Substitutions in an antibody Fv directed at a Cro/CI family regulator

The target was a Cro/CI family transcriptional regulator from Chloroflexota, possibly a single domain of that protein. Its sequence: MMAYWRVREIAEPERWSARKLAQASGLAYNTVWLIWTGKAKRADLETLEAIARVLKVTPGELIGSGEGATTVQEA

The binder was an antibody Fv of 230 residues. Its starting sequence: VH: EVKLVESGGGLVKLGGSLKLSCAASGFIFIDAIMSWVRQTPEKRLELVAAISNGKSNTYYPDTVKGLFTISRDNAKNTLYLQMSRLKSEDTALYYCTRTLFNSYTRELSTYWGQGTSVTVSS VL: DIVLTQSTSSLSASLGDRVTITCRASQDIVDNLSWYQQRPDGTVKLLIYYADNLASGVPSRFSGSGSGTDYSLTITNLEQEDIATYFCQQGDPFDGITFGGGTKLEIK

Folding the sequences together gives this model.
């Protein structure tokens, strides 16, 4: 499937970490860690809203498609 | 292939300054988080600075905050570490590192250079 | 700061052996743990990230395990090239990274 999490790619250039993001959004560290690493297979709409508010993006921007390209590349 | 080549190390007096460079190739430089990690004579590893992908956001541990400055020149694919008011505790081998995370594949990749040696003497 | 303790500083084993190197964190780090190999010539290479993910190009005889505060690196079928010092690392760059003290592996 093509959907993937864009949370780390949006957040890390602005000096966020999974731990800081969890603190700022009021979410459990493990919840944010699974999203940060891309391992989470689901999230509540409330979770998306909390993260999006902290990052100043819309909830939809937190999810990419397989054709969305990434900011991280390997040769 | 990925290459990270550090330079600029050497012998420096207490209170002196030194600027390290890391020439990078084999990847898109602006996409990478770059950092400096040092290994002390006791073989302990310590992060001393990090700079975000892009160019503006930096991190320093308290031990070097206000003394070291990390910067990157994305046009020259080069990372820098400006060190000031050097102390004997700053004697170490300084490594340049590069970290990439691919959100689609969820793969993390970290490469280390060969290191450049800094010796602070009285 | 989060302290990582590698209780064994030096370890001797024979070719073909299985060895396990441990790393204990002072608090729960939720699998945010990496393992690095530093060879005698100073070359450093990522082996394992996020506790149990094998980095690209690393032989499958290396594996990572653990959770919470207790993590391990296992090397099976030990080879001469595995003579190195092994470090655990926790954290993200902008939260602060800390490293364990290292475990030196020698082949007898």
């Amino acid at each position: 499937m093509m959907a993937y999490w864009r949370v780390r790619e949006i957040a890390e250039p602005e000096r966020w970490s999974a731990r800081k993001l969890a603190q700022a959004s009021g979410l459990a560290y493990n919840t944010v860690w699974l999203i940060w690493t891309g391992k989470a297979k689901r999230a509540d709409l409330e979770t998306l809203e909390a993260i999006a508010r902290v990052l100043k993006v819309t909830p939809g921007e937190l999810i990419g498609s397989g054709e969305g390209a990434t900011t991280v590349q390997e040769a | 292939e990925v290459k990270l080549v550090e330079s600029g190390g050497g012998l420096v007096k207490l209170g002196g300054s030194l600027k390290l460079s890391c020439a990078a190739s084999g990847f898109i430089f602006i996409d990478a988080i770059m950092s400096w990690v040092r290994q002390t004579p006791e073989k302990r590893l310590e992060l001393v600075a990090a700079i975000s992908n892009g160019k503006s956001n930096t991190y320093y541990p308290d031990t070097v905050k206000g003394l070291f400055t990390i910067s990157r020149d994305n046009a020259k694919n080069t990372l820098y570490l400006q060190m000031s008011r050097l102390k004997s505790e700053d004697t170490a081998l300084y490594y340049c590192t590069r970290t990439l995370f691919n959100s689609y594949t969820r793969e993390l990749s970290t490469y280390w250079g060969q290191g450049t040696s800094v010796t602070v003497s009285s | 700061d989060i302290v990582l303790t590698q209780s064994t500083s030096s370890l001797s084993a024979s070719l073909g052996d299985r060895v396990t190197i441990t790393c204990r964190a002072s608090q729960d780090i939720v699998d945010n743990l990496s393992w690095y190999q530093q060879r005698p010539d100073g070359t450093v290479k990522l082996l394992i990230y996020y506790a149990d993910n094998l980095a690209s190009g690393v032989p499958s005889r290396f594996s990572g395990s653990g959770s919470g505060t207790d993590y391990s690196l296992t090397i099976t079928n030990l080879e001469q090239e595995d003579i190195a010092t092994y470090f655990c690392q926790q954290g993200d760059p902008f939260d602060g990274i800390t490293f364990g003290g290292g475990t030196k592996l020698e082949i007898k």

The site combined a strand around Y4, helical residues R8, E9 and E12, a loop running through P13, E14 and R15, and a helical face bearing Y29, W33 and T37. R19, K20, K39 and the tail near E74 added further charges. Binder residues carry H: for the heavy chain or L: for the light chain, and target residues have no prefix. Numbering is sequential along each chain and follows no antibody scheme. Every structure and every effect on binding here was computed, and none was measured.

The first variant combined H:D31N, L:V30T and L:N32Y, and was a large predicted loss for binding. H:D31 had only grazed T71, but the other two residues, both in CDR-L1, had rested against W33. L:V30 had also contacted Y29 and N30 and made a backbone hydrogen bond to W33. The variant could not be placed reliably on the target. Crowding by the tyrosine was plausible, but no single substitution could be blamed.

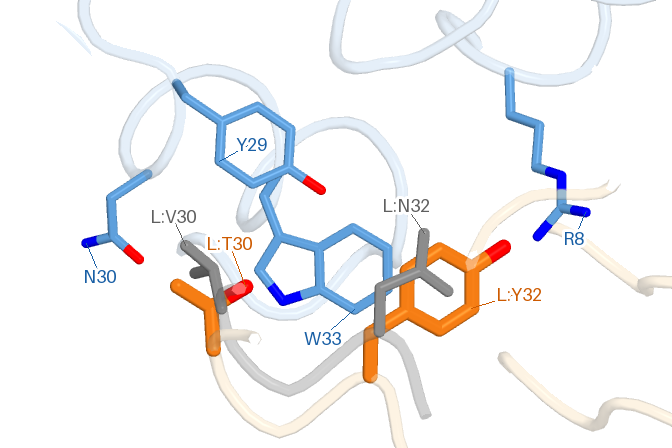
L:V30T and L:N32Y near R8, Y29, N30 and W33, with old side chains in gray, new ones in orange and target residues in blue. Here and below, any dashes link polar atoms that lie close in one sampled model; the discussion ignores those that don't recur across predictions.

For H:I28L, predicted binding to the target was steady. The isoleucine in CDR-H1 had leaned against Q73 in the tail, while leucine made no lasting contact. That contact appeared to be worth little, and the starting design was kept.

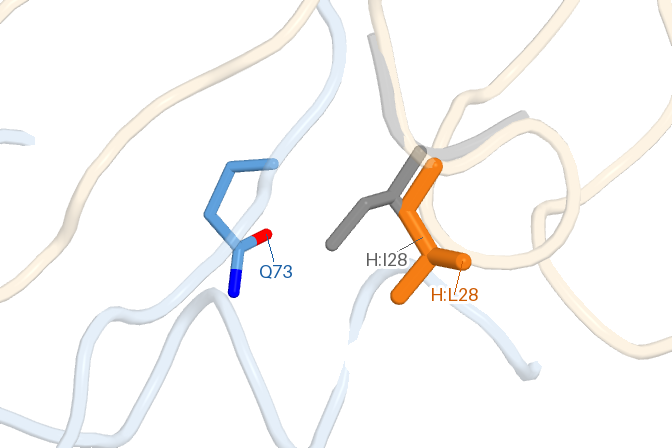
H:I28L with target residue Q73.

Following L:D95E, the binder was expected to bind about as strongly as before. The longer acid in CDR-L3 kept the hydrogen bond to S17 and the salt bridge with R19, and added hydrogen bonds to the backbone of R19 and K20. Elsewhere, H:I28 left Q73. Either acid seemed to suit this basic patch, and the substitution was not retained.

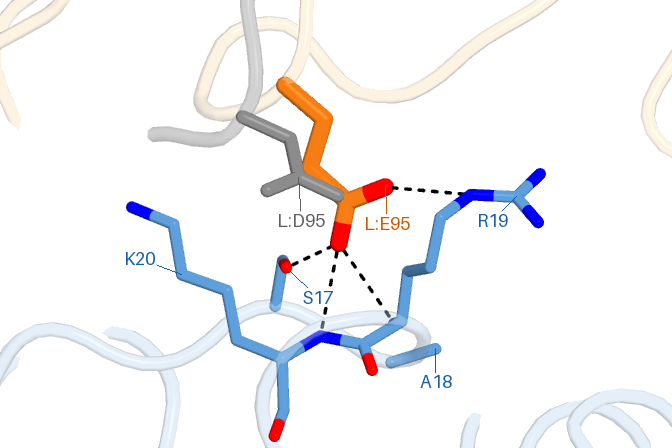
L:D95E with S17, A18, R19 and K20.

If tested, L:V30S should come out roughly level with the best design so far. Serine gave up the valine's packing against N30 and W33, but still touched Y29 and kept the backbone hydrogen bond to W33. The valine's hydrophobic bulk therefore seemed dispensable, though nothing was carried forward.

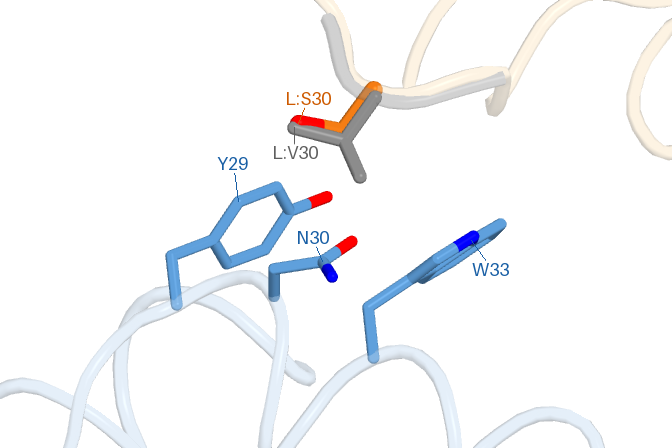
L:V30S with Y29, N30 and W33.

In the L:P93N variant, modelled recognition of the target was about equal to that of the best design so far. Neither residue made a persistent contact. CDR-L3 apparently tolerated losing the rigid proline but gained nothing from it, so proline stayed.

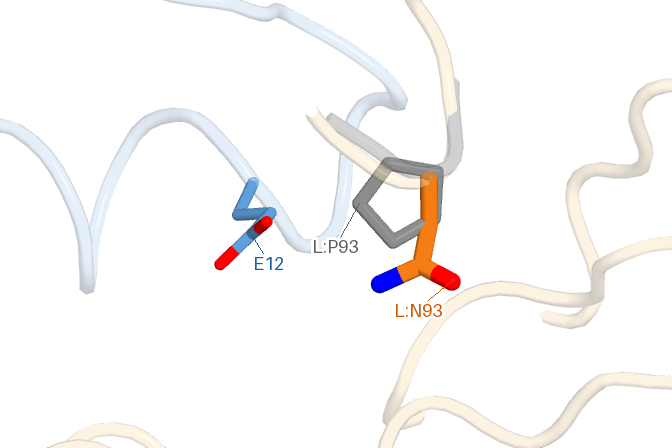
L:P93N with target residue E12.

L:N32L was a predicted loss for binding. Asparagine had lain against W33, and with leucine no dependable bound arrangement emerged. A hydrophobic side chain might be expected to suit a tryptophan, but this result and the earlier tyrosine-containing variant suggested that the position needed something compact and polar.

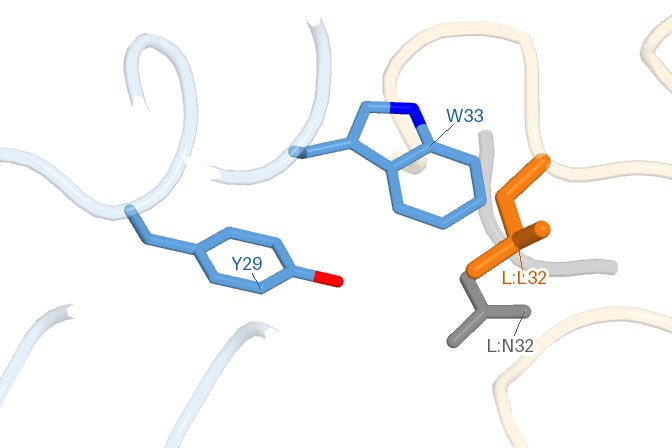
L:N32L with Y29 and W33.

For H:I28S, computed binding was again steady. Serine, like leucine before it, lost the contact with Q73. Similar outcomes for a small polar residue and a larger hydrophobic one marked this position as peripheral, and isoleucine was left in place.

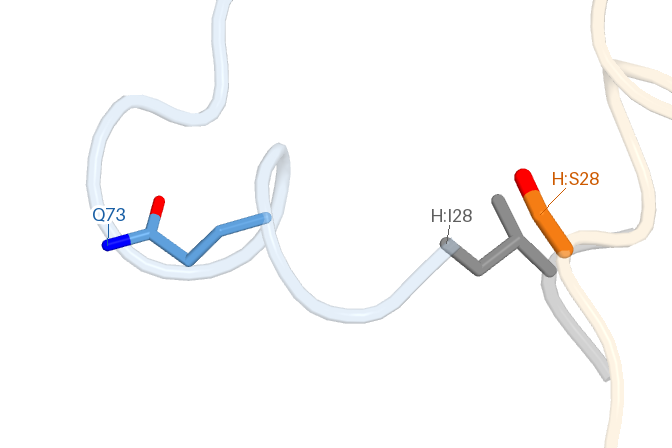
H:I28S with target residue Q73.

Following L:D31E, predicted binding remained about as strong as before. Both acids only brushed W33, so the extra methylene of glutamate found no new partner. The starting design remained the best so far.

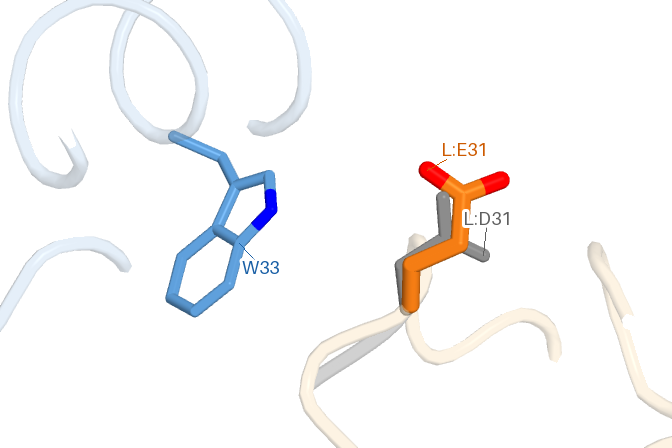
L:D31E with target residue W33.

A variant with H:I33T, H:T99S and L:P93R should, if tested, fall behind the best design so far. Of the original residues, only H:I33 in CDR-H1 had made a regular contact, against E12. The variant's position on the target was uncertain. Reduced packing at H:33 or a bulky charge in CDR-L3 could have been responsible, but the three effects could not be separated.

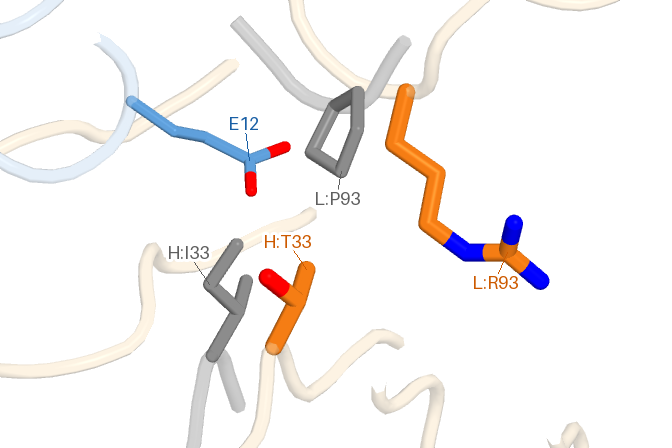
H:I33T and L:P93R with target residue E12.

In the L:D92M variant, predicted recognition was much poorer than in the best design so far. This CDR-L3 aspartate had made only glancing contact with S17, A18, W33 and W36, yet methionine left the complex without a well-defined arrangement. Those light contacts did not explain so large an effect. The lost negative charge may have mattered, since R8 lay nearby.

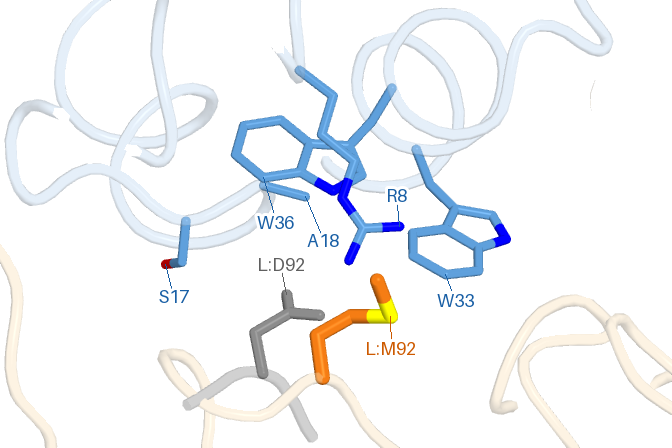
L:D92M with R8, S17, A18, W33 and W36.

L:D92I was also a predicted loss, though a smaller one. Once more, no reliable complex was obtained. A flexible hydrophobic side chain and a branched one had now both done worse than aspartate, which pointed to a need for its charge or its small polar shape.

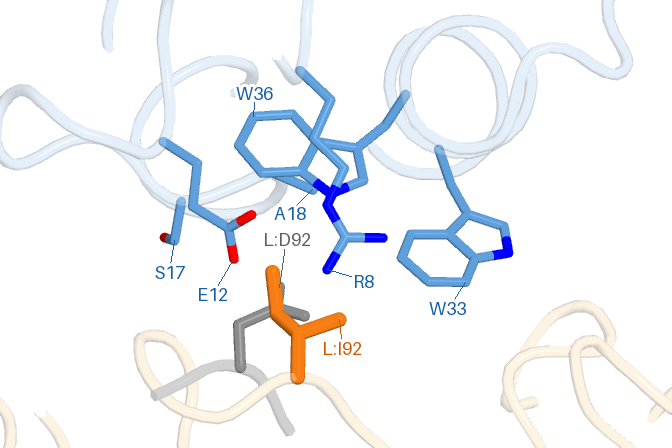
L:D92I with R8, E12, S17, A18, W33 and W36.

For L:V30L, modelled binding was lower. Valine had fitted against Y29, N30 and W33, whereas the leucine variant had no trustworthy placement. Since the smaller serine had been tolerated, limited room beside the target's aromatic rings was a reasonable inference.

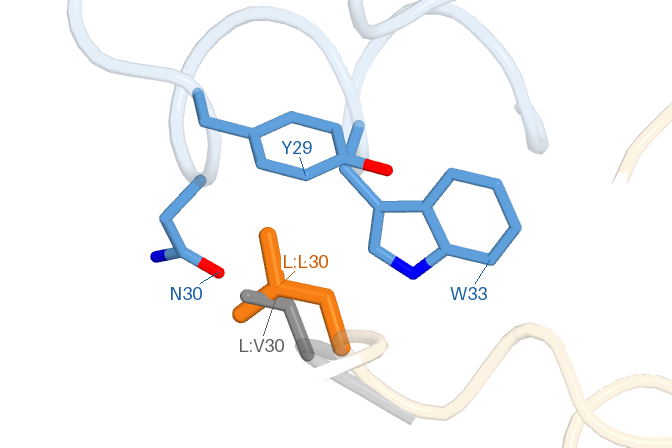
L:V30L with Y29, N30 and W33.

Following H:R98H, the binder was predicted to bind about as strongly as before. Arginine at the base of CDR-H3 had formed a salt bridge with E74, and the shorter, mostly neutral histidine made no sustained contact. As with Q73, an interaction with the tail seemed expendable. Arginine was nevertheless kept.

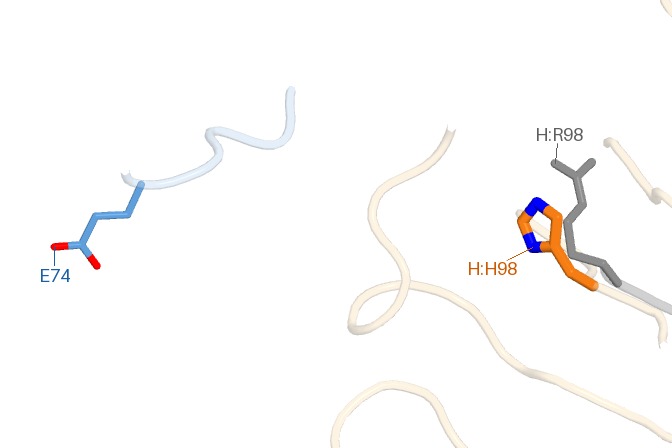
H:R98H with target residue E74.

If tested, H:F29V should come out ahead of the best design so far. Neither side chain engaged the target, but H:K55 in CDR-H2 gained a contact with P13. The benefit was presumably indirect, perhaps because a smaller residue in CDR-H1 let the neighboring loops settle differently. This variant became the best design so far, and H:F29V was carried forward.

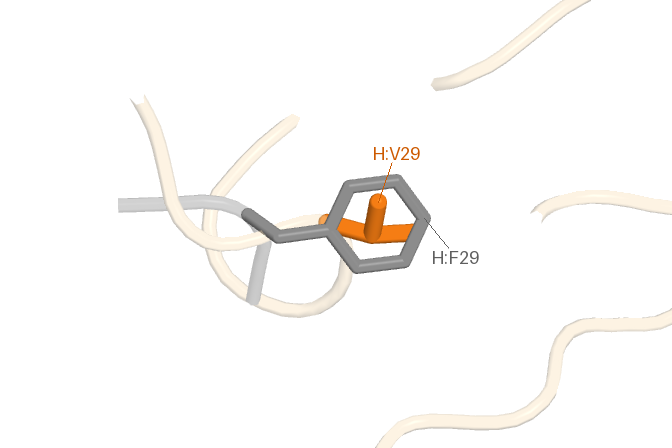
H:F29V, with no target residue close enough to be drawn.

In the variant adding H:K55H, H:T58V and L:D92R, predicted recognition was far poorer than in the best design so far. H:K55 had contacted P13 and E14 and formed a salt bridge with E14, while H:T58 had made a backbone hydrogen bond to R15. L:D92 had sat loosely beside R8, S17, A18 and W36. No convincing complex remained. Losing the lysine's charge and putting arginine near R8 were both plausible causes, and the result agreed with the earlier L:D92 losses without isolating that position.

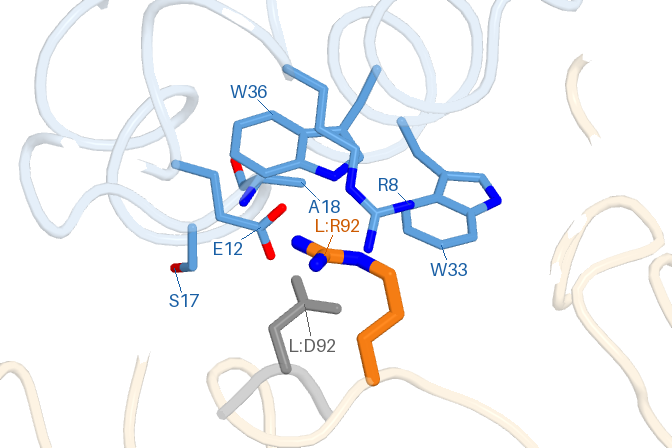
L:D92R with R8, E12, S17, A18, W33 and W36.

The combination of L:V30G, L:Y50N and L:N53D was a large predicted gain for binding. Glycine shed the valine's side-chain contacts, and the backbone hydrogen bond at that position moved from W33 to Y29. In CDR-L2, L:N50 stayed against W33 but lacked the tyrosine's hydrogen bond to R8 and its contact with T37. L:D53 formed a salt bridge with K39, which asparagine had only skimmed.

Other contacts shifted too. L:D31 settled against W33, L:D95 switched its salt bridge from R19 to K20, and L:D92 came close to the like charge of E12. Smaller side chains may have let the light chain sit better around W33 while the new acid paired with K39, but the credit belonged to the set. All three were carried forward in the new best design so far.

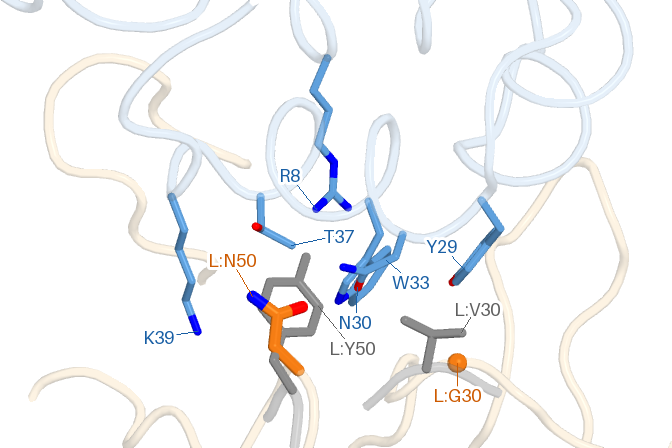
L:V30G and L:Y50N with R8, Y29, N30, W33, T37 and K39.

For L:F94L, computed binding was higher. In the preceding design, this CDR-L3 phenylalanine had rested against R15 alone. Leucine contacted both E12 and R15 and made a backbone hydrogen bond to R15, suggesting that the smaller aliphatic side chain fitted better where the helix ran into the loop. The gain came despite the loss of hydrogen bonds from H:S52 to the P13 backbone and from L:D95 to S17. The substitution was retained.

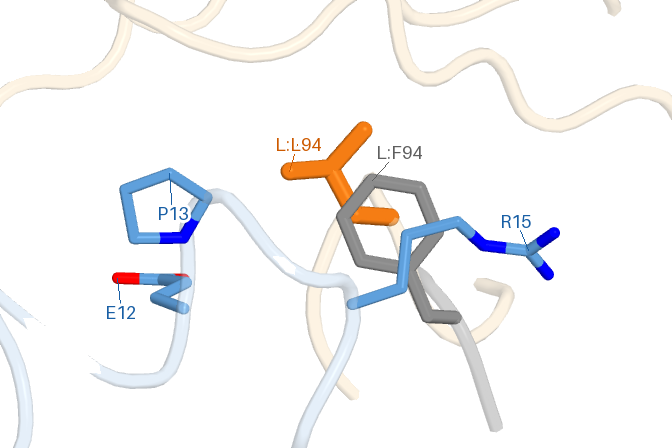
L:F94L with E12, P13 and R15.

Following H:S103T, the binder was predicted to bind much more weakly. Serine in CDR-H3 had lain against Y4 and hydrogen-bonded to E9. Threonine touched both residues but lost the hydrogen bond, possibly because its extra methyl group turned the hydroxyl away. New contacts from H:K55 to P13, H:R106 to the G38 backbone and L:D95 to S17 did not compensate, so serine stayed.

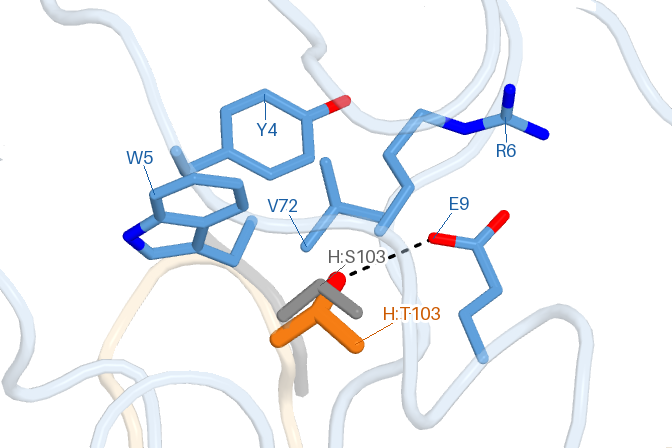
H:S103T with Y4, W5, R6, E9 and V72.

The best design overall carried H:F29V, L:V30G, L:Y50N, L:N53D and L:F94L. Its modelled interface was well defined, and its predicted binding was far better than that of the starting design. Its sequence: VH: EVKLVESGGGLVKLGGSLKLSCAASGFIVIDAIMSWVRQTPEKRLELVAAISNGKSNTYYPDTVKGLFTISRDNAKNTLYLQMSRLKSEDTALYYCTRTLFNSYTRELSTYWGQGTSVTVSS VL: DIVLTQSTSSLSASLGDRVTITCRASQDIGDNLSWYQQRPDGTVKLLIYNADDLASGVPSRFSGSGSGTDYSLTITNLEQEDIATYFCQQGDPLDGITFGGGTKLEIK

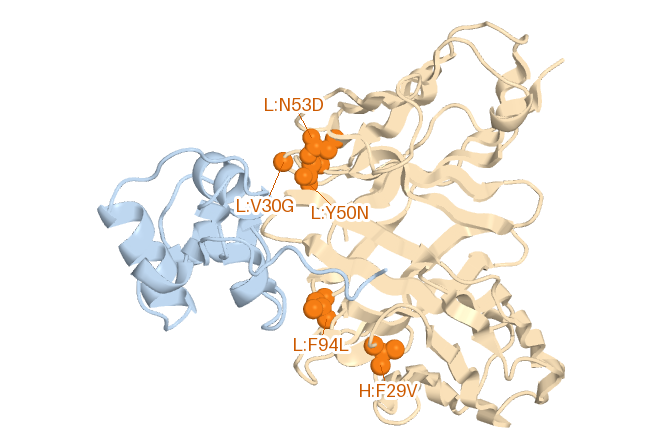
The whole final complex, with the target in pale blue, the binder in pale orange and side chains that differ from the start as orange spheres.

Taken together, the predictions favored compact side chains around Y29 and W33. Glycine at L:30 and asparagine at L:50 did well as part of a set, asparagine was preferred at L:32, and leucine was unfavorable at both L:30 and L:32. Against E12 and R15, leucine at L:94 was favored over phenylalanine. Beside Y4 and E9, H:103 needed serine and apparently its hydrogen bond, with even threonine predicted to be costly. H:F101 against R8 and T37 and H:Y104 against Y4 also supported the modelled interface, but were never varied.

The favored design also matched the target's charges, with L:D92 opposite R8, L:D53 opposite K39, L:D95 opposite K20 and H:K55 opposite E14. Of these, L:D92 had the clearest support, since every variant that replaced it fared worse, even though the aspartate ended up near E12. Away from the target, valine at H:29 was preferred to phenylalanine, while the tail contacts of H:28 and H:98 counted for little. The predictions favored keeping the acid at L:92 and the serine at H:103, and avoiding added bulk beside W33.